# Tuning a minibinder against a Sphingomonas DUF6916 protein

The target is a DUF6916 family protein from Sphingomonas, or possibly one domain of it. Its site combines strands bearing hydrophobic and aromatic side chains with loops rich in proline and charged residues.

Target sequence: MTEELLPRPMVLEEFTPLVGKIVRVDCEPRNVDLTLVEAAPLPDRGATPRPPFVVIFHSDPKVKLLAGIYAMRSGSFGPALVYLENTVPPRDAVPGHYYQAVFN

Starting minibinder, 92 residues: HLADDEILRPANGTSAEDFEPKERILFEFRGRKFLVQIYNVLGLTIFRLAPIDEDGRPLGAFRAFQVFELDVESSPFSANDYIENFLSALLQ

Folding the sequences together gives this model.
């Protein structure tokens, strides 16, 4: 049995190649595709063990993910556990819902 | 135009609505008060924060960050250090 996915530390550089690409997210009642629209460093004051960063995903307007821990994958990335939560759309955003994951 | 949202949840059953906070902290940063809720779920430590008013009611949407739980356990940094670091970045 290898059905349990364990958390692991992640770094910004794993996400930057995925910007503009589809990420498949394991959901109920059905899996969905999100687009990774932004991956960026956050100011790093050296007060945490790892450099902080943020990633932002977008979903079609007809789909809304509730906050929680999702398994996701794209190409050779993942599957990986990521906490997602709705966030404010960027300026001039394409219609839909936006989600952020902030890593520390 | 049709904007009928389909509501989705994590397939592994780890929706935030079902999280049980390990801790709640009233945190003051640069003269502002925040409610901080801390969760340990699936080996992640998740901090959710919102500014609060004088009555302790949230003034806006929660913002969240996640930390690999073993980093928190092995780190010399406290929960307050993580919170301060995040708020410093957010309020810049």
């Amino acid at each position: 049995m290898t059905e349990e996915l364990l958390p692991r530390p992640m770094v910004l550089e794993e996400f930057t190649p995925l910007v503009g690409k589809i990420v498949r997210v394991d959901c109920e009642p059905r899996n969905v595709d999100l687009t990774l629209v932004e991956a960026a460093p956050l100011p790093d004051r050296g007060a945490t063990p790892r450099p902080p960063f943020v990633v932002i995903f977008h979903s079609d307007p007809k789909v809304k993910l509730l906050a929680g821990i999702y398994a996701m994958r794209s190409g050779s990335f993942g599957p990986a556990l990521v906490y997602l939560e709705n966030t404010v759309p960027p300026r001039d955003a394409v219609p839909g819902h936006y989600y952020q994951a902030v890593f520390n | 135009h049709l904007a009928d949202d389909e509501i989705l949840r994590p397939a592994n059953g780890t929706s935030a609505e079902d999280f049980e906070p390990k801790e709640r902290i009233l945190f003051e940063f640069r003269g502002r008060k925040f409610l901080v809720q801390i969760y340990n779920v699936l080996g992640l430590t998740i901090f959710r924060l919102a500014p609060i008013d004088e009555d302790g009611r949230p003034l806006g949407a929660f913002r969240a960050f996640q930390v690999f739980e073993l980093d928190v356990e092995s780190s010399p940094f406290s929960a307050n250090d993580y919170i301060e670091n995040f708020l410093s970045a957010l309020l810049q």

Nothing here is measured: the structures and all effects on binding are a model's predictions. Each step mutates the parent, meaning the best design so far, and only an improvement replaces it. Mutated residues always belong to the binder.

## 1. Lysine in place of Glu6

Predicted affinity holds steady with this charge reversal. The loop glutamate forms a salt bridge with target Arg30, whereas lysine puts a like charge beside it. Backbone hydrogen bonds to target Lys62 and Lys64 survive and may matter more than the charge.

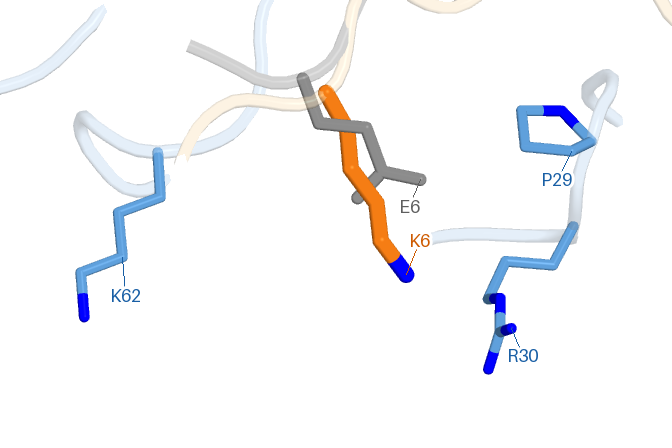
Lysine in place of Glu6, old side chain gray and new orange, with target Pro29, Arg30 and Lys62 in blue. Dashes in these pictures mark polar contacts in a single prediction; the text goes by what most predictions agree on, which may be fewer bonds.

## 2. Tyrosine in place of Phe86

The modelled interface improves, and Tyr86 is carried forward. Either ring, projecting from the second helix, rests against target Val102. The gain comes from adding a hydroxyl, but no new contact explains it.

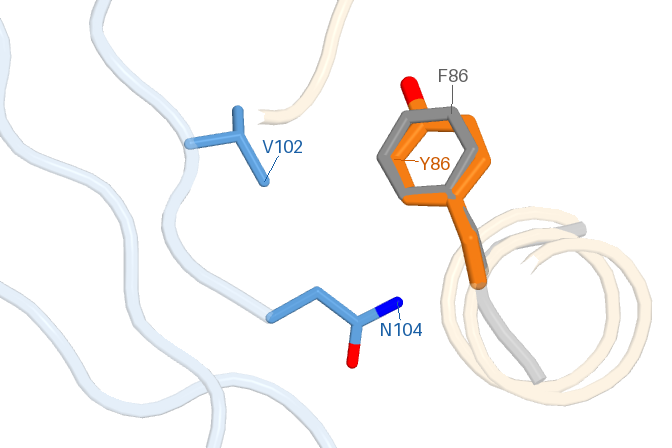
Tyrosine in place of Phe86, with target Val102 and Asn104.

## 3. Aspartate in place of Glu17, asparagine in place of Leu44, arginine in place of Ala64

Predicted affinity falls sharply. In the binder's strands, Asn44 only grazes target Ile69, which leucine covered, and Arg64 leaves target Tyr83 to lie against Glu85, losing its backbone bond there. Asp17 has no lasting contact. Poorer hydrophobic packing is a plausible cause, though binder Asp71 also loses its salt bridge to target Arg50.

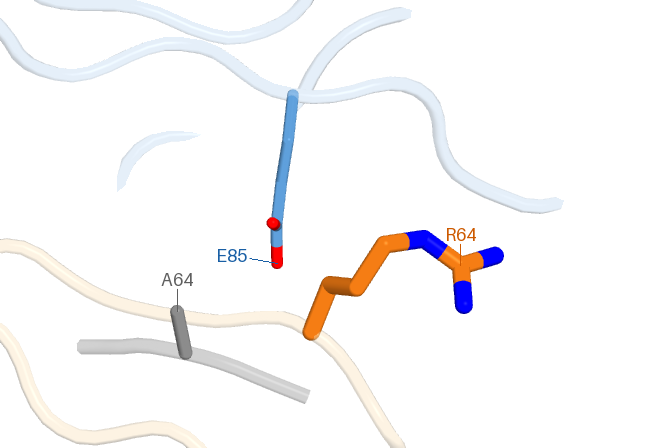
Arginine in place of Ala64 near target Glu85, with the old binder overlaid on the new pose.

## 4. Asparagine in place of Glu6, methionine in place of Phe19

This pair is more likely to bind, by the model, and joins the parent. Asn6 trades the salt bridge with target Arg30 for a hydrogen bond. Loop residue Met19 leaves target Ile69 but stays on Tyr83, which binder Ala16 now also touches. A flexible methionine may let this loop settle, but neither mutation is tested alone.

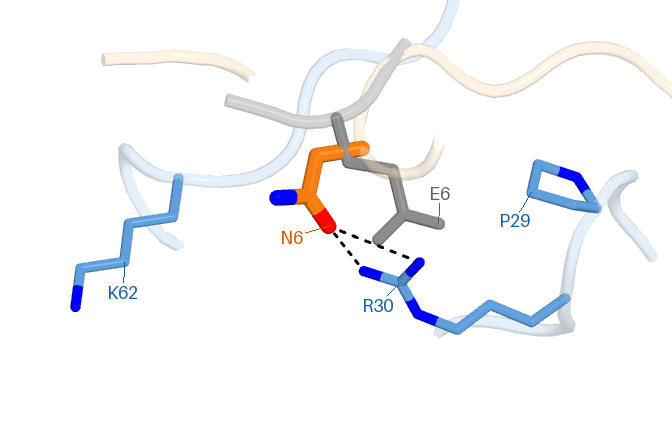
Asparagine in place of Glu6, with target Pro29, Arg30 and Lys62.

## 5. Aspartate in place of Ala11, tyrosine in place of Arg30, leucine in place of Phe68

These mutations are predicted to be tolerated, without gain. Asp11 brings a negative charge near target Asp26, while Tyr30 removes a positive one near target Arg45, so the effects might cancel. Leu68 covers target Pro7, Arg8 and Pro9 as phenylalanine does.

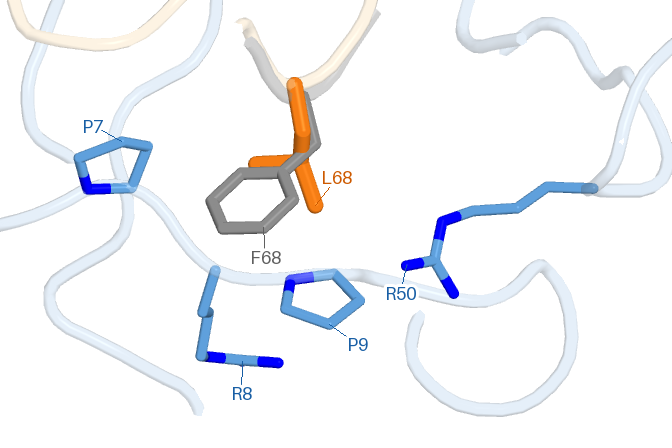
Leucine in place of Phe68, with target Pro7, Arg8, Pro9 and Arg50.

## 6. Glutamate in place of Asn6, leucine in place of Ile7

The modelled interface is no better or worse. Glu6 restores the salt bridge to target Arg30, and Leu7 shifts from target Leu66 to Lys64. That hints that Met19 mattered more in step 4, although Leu7 clouds the comparison.

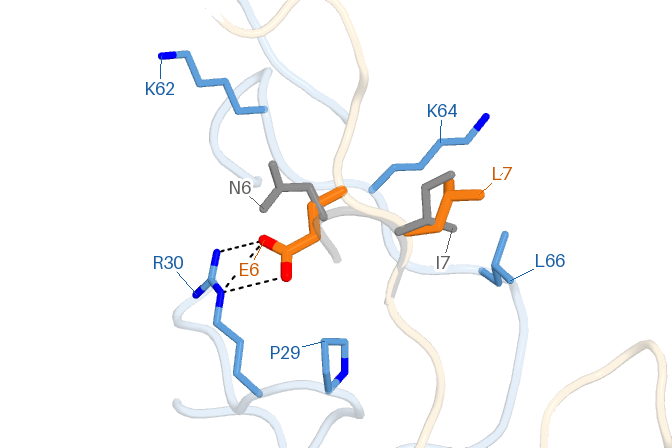
Glutamate in place of Asn6 and leucine in place of Ile7, with target Arg30, Lys64 and Leu66.

## 7. Arginine in place of Ala11, leucine in place of Phe68, leucine in place of Asp81

Predicted affinity rises, and all three mutations are kept. Arg11 suits an acidic target loop, adding a salt bridge to Asp26, packing against Glu28, and hydrogen bonds to Asn31 and the Cys27 backbone. On the second helix, Leu81 lies against target Ala47 and Thr48, small side chains offering nonpolar surface that aspartate hardly used. Leu68 retains its position's contacts. Arg11 and Leu81 seem the likelier contributors, though neither is isolated.

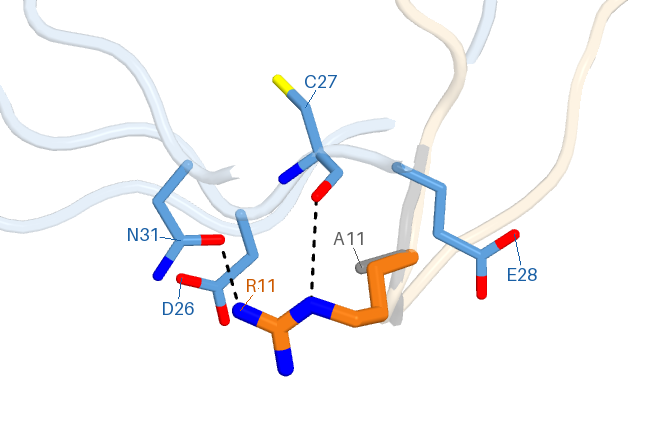
Arginine in place of Ala11, with target Asp26, Cys27, Glu28 and Asn31.

## 8. Tryptophan in place of Leu8, valine in place of Gly13, serine in place of Met19

The modelled interface deteriorates. Trp8 still occupies leucine's hydrophobic patch, including target Val32, Val63 and Leu65, and position 13 remains marginal. Little Ser19 loses methionine's contact with target Tyr83. That loss or tryptophan's bulk could be responsible.

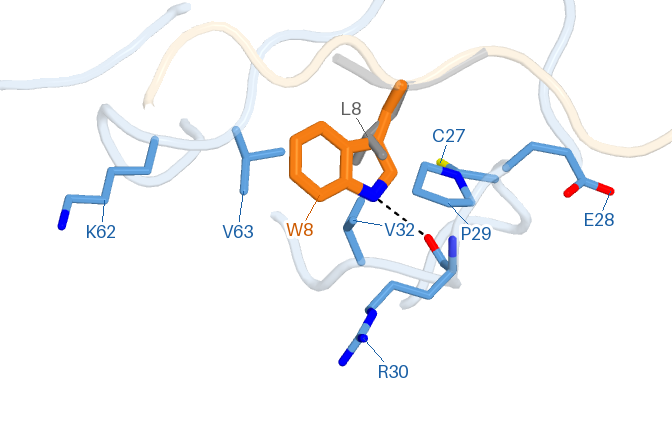
Tryptophan in place of Leu8, with target Cys27, Pro29, Val32 and Val63.

## 9. Serine in place of Asp4, asparagine in place of Leu42

By the model, this variant is about as likely to bind as the parent. Position 4 has no stable partner either way. Asn42 still touches target Ile69, suggesting that this loop position accepts a polar residue of similar size.

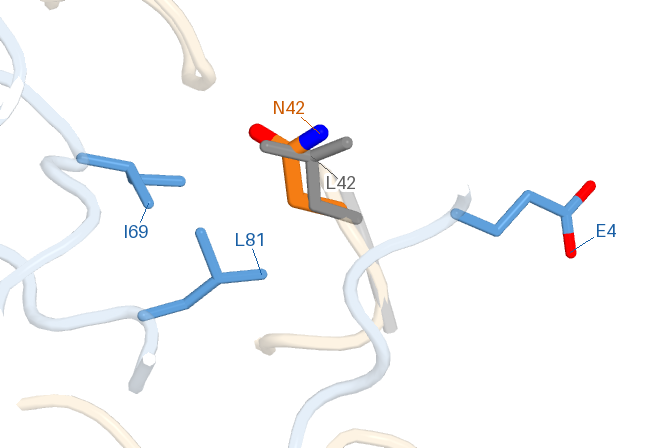
Asparagine in place of Leu42, with target Glu4, Ile69 and Leu81.

## 10. Isoleucine in place of Leu8, valine in place of Ala16, histidine in place of Leu49

The combination is predicted to be severely damaging. Ile8 stays in its patch but loses target Pro29, and Val16 stops packing against target Ala67. Both branch close to the backbone, which may fit these loops poorly. Strand position 49 does not engage the target, so any harm from histidine probably acts through the binder's fold.

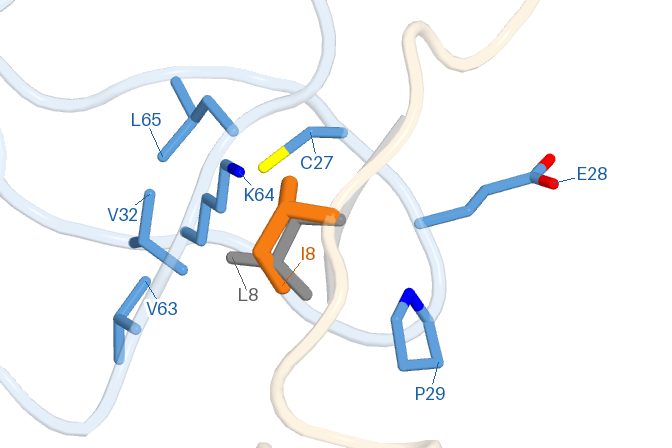
Isoleucine in place of Leu8, with target Pro29, Val32, Val63 and Leu65.

## 11. Glutamate in place of Ile7, valine in place of Pro21

Little changes in predicted affinity. Glu7 leans on target Leu66 as isoleucine does, presumably through its methylene groups. Loop position 21 stays out of the interface.

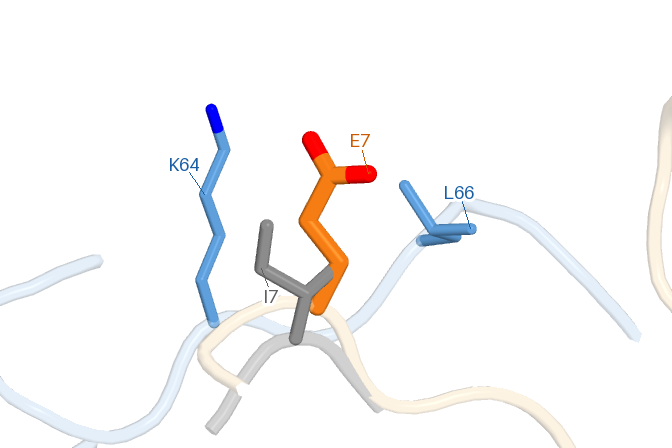
Glutamate in place of Ile7, with target Lys64 and Leu66.

## 12. Proline in place of Glu84, phenylalanine in place of Tyr86

By the model, binding becomes less likely. Pro84 touches target Arg45 but cannot keep glutamate's salt bridge, and proline tends to disrupt helices. Phe86 still meets target Val102 but undoes step 2, so both mutations may contribute.

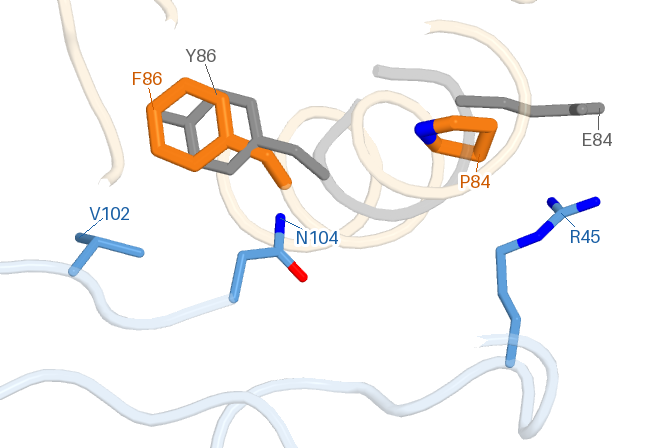
Proline in place of Glu84 and phenylalanine in place of Tyr86, with target Arg45, Val102 and Asn104.

## 13. Valine in place of Ala16, leucine in place of Pro51, glutamine in place of Tyr82

Here predicted affinity falls. Helical Gln82 hydrogen-bonds to target Asn104 but gives up the ring's packing against that residue and Thr48. Val16 keeps alanine's contacts, yet binder Met19 comes off target Tyr83, perhaps through crowding. Position 51 lies outside the interface.

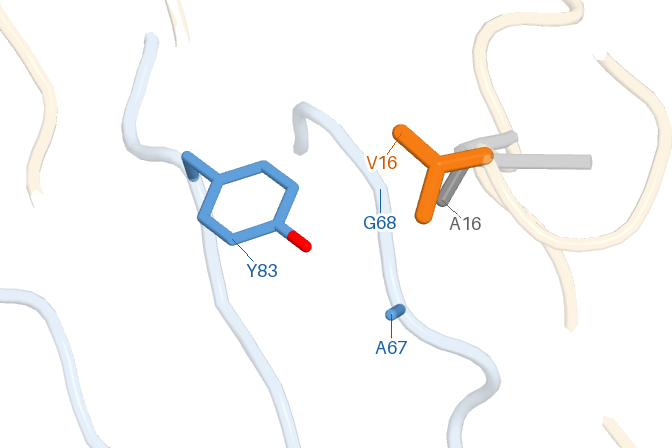
Valine in place of Ala16, with target Ala67, Gly68 and Tyr83.

## 14. Aspartate in place of Asn6, tyrosine in place of Ile46, aspartate in place of Ala89

The modelled interface deteriorates badly. The mutated residues' contacts do not show why: Asp6 gains a salt bridge to target Arg30, Tyr46 stays on target Ile69 and Tyr83, and Asp89 stays on target Pro43. Extra bulk at strand position 46, or a charge against nonpolar proline, could be costly.

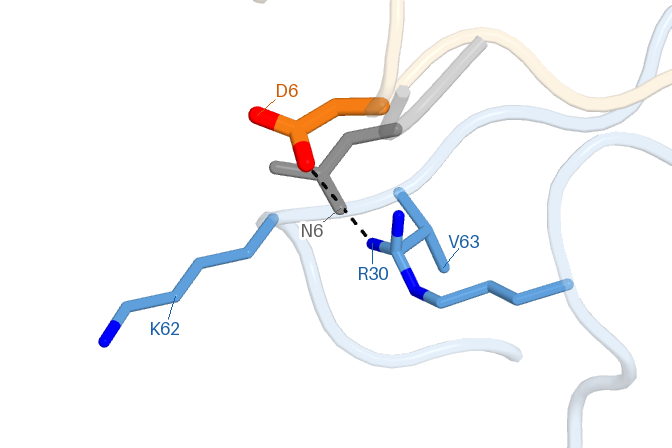
Aspartate in place of Asn6, with target Arg30, Lys62 and Val63.

## 15. Glutamate in place of Ile7

Alone, this mutation is again predicted to be tolerated, and contact with target Leu66 persists. Binder Arg11 loses its backbone bond to target Asp26, and binder Asn12 its bonds to target Asp26 and Ala71. Those losses also occur in steps 10, 12 and 14, so by themselves they probably do not explain those declines.

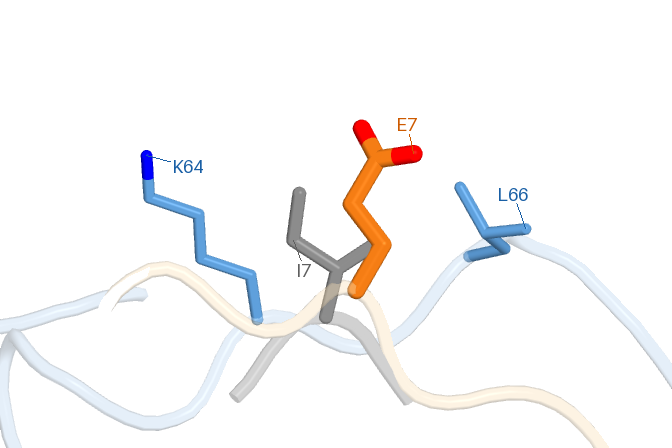
Glutamate in place of Ile7, beside target Lys64 and Leu66.

## 16. Tyrosine in place of Ala16, proline in place of Leu42

This pair is predicted to be damaging. Tyr16 holds target Ala67 but loses Tyr83, while Pro42 abandons target Ile69 and only brushes Pro7. The tolerated Asn42 kept the Ile69 contact, so its loss may matter, as may the bulk at position 16.

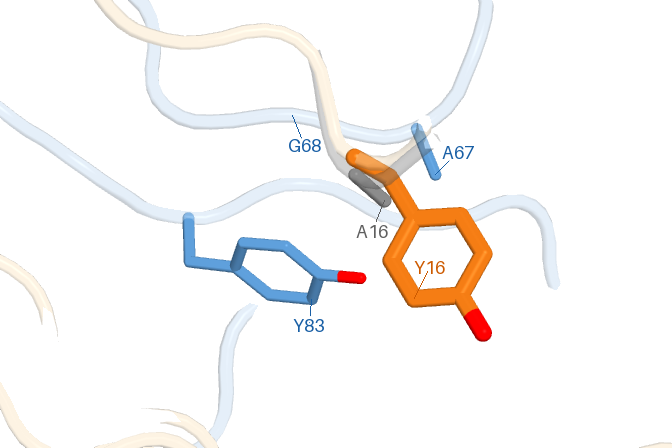
Tyrosine in place of Ala16, with target Ala67, Gly68 and Tyr83.

## 17. Asparagine in place of Asp71

Predicted affinity falls with this single mutation in the first helix. Aspartate forms a salt bridge with target Arg50, which neutral asparagine scarcely contacts. Since their shapes are so alike, charge is very probably what counts.

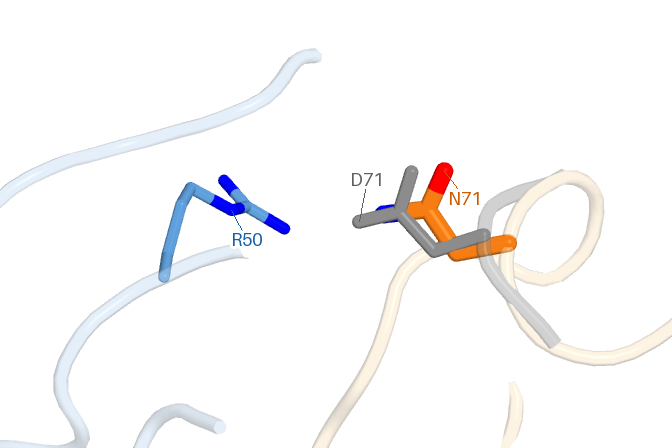
Asparagine in place of Asp71, with target Arg50.

## 18. Proline in place of Asp5, isoleucine in place of Arg11, asparagine in place of Tyr82

The variant is less likely to bind, by the model. Ile11 still lies along target Asp26 to Glu28 but lacks arginine's salt bridge and hydrogen bonds. Asn82 exchanges ring packing for hydrogen bonds to target Asn104, echoing step 13. Either could hurt, while position 5 remains peripheral.

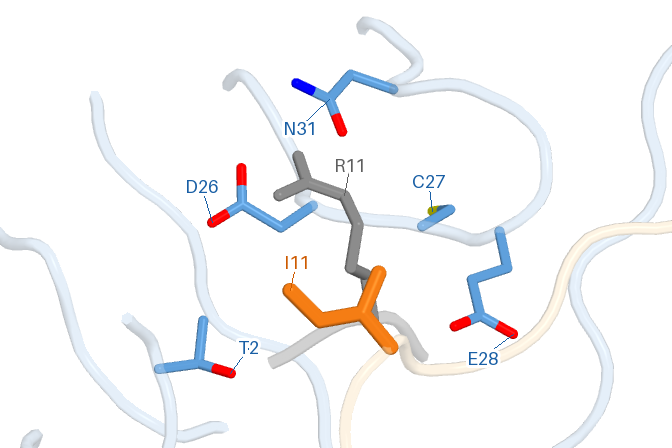
Isoleucine in place of Arg11, with target Asp26, Cys27, Glu28 and Asn31.

## 19. Lysine in place of Leu8, lysine in place of Arg11, glutamine in place of Leu81

A steep fall in predicted affinity follows. Lys8 loses target Pro29 and Val32 and brings positive charge to a hydrophobic patch near target Arg30. Lys11 still bonds to target Asn31 but misses the Asp26 salt bridge, and Gln81 lets go of target Ala47 and Thr48. Each plausibly contributes.

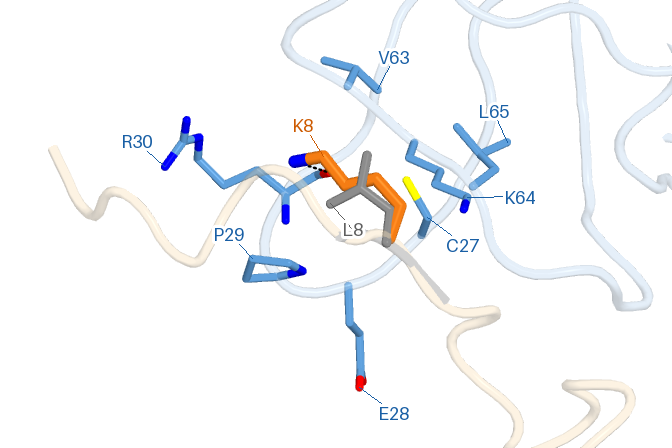
Lysine in place of Leu8, with target Cys27, Arg30, Val63 and Leu65.

## What this target wants

The best design comes from step 7 and is far more likely to bind than the start, by the model. It carries Asn6, Arg11, Met19, Leu68, Leu81 and Tyr86.

Final sequence: HLADDNILRPRNGTSAEDMEPKERILFEFRGRKFLVQIYNVLGLTIFRLAPIDEDGRPLGAFRAFQVLELDVESSPFSANLYIENYLSALLQ

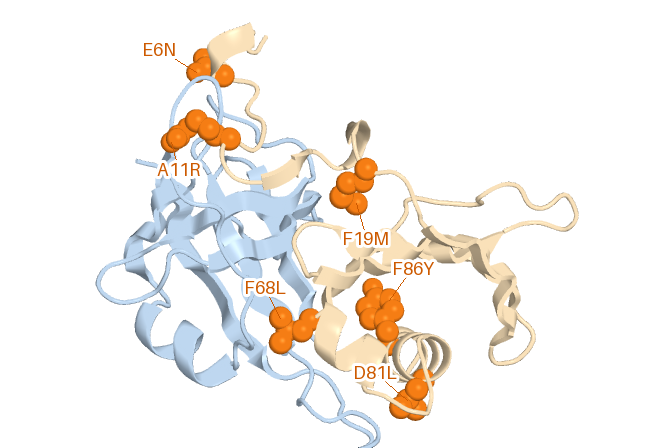
The final complex, target pale blue and binder pale orange, with side chains that differ from the start as orange spheres.

The predictions favor an N-terminal loop held by backbone hydrogen bonds, with Leu8 against target Val32, Val63 and Leu65, and Arg11 reaching target Asp26. Around target Ile69 and Tyr83, they favor modest nonpolar side chains: binder Ala16, Met19, Leu44, Ile46 and Ala64. Binder Gln66 pairs its backbone with target Val102 and Asn104.

On the helices, single mutations support a negative charge at 71, facing target Arg50, and tyrosine at 86, against target Val102. Grouped mutations suggest, less firmly, keeping Leu81 and Tyr82 on target Thr48, and Glu84 opposite target Arg45.

Binder positions 6 and 7 appear permissive. The predictions argue against neutralizing Asp71 and, with the caution that combined mutations require, against charge or altered shape at 8, bulk at 16, 46 or 64, proline in the second helix, and polar replacements that surrender packing at 19, 44, 81 or 82.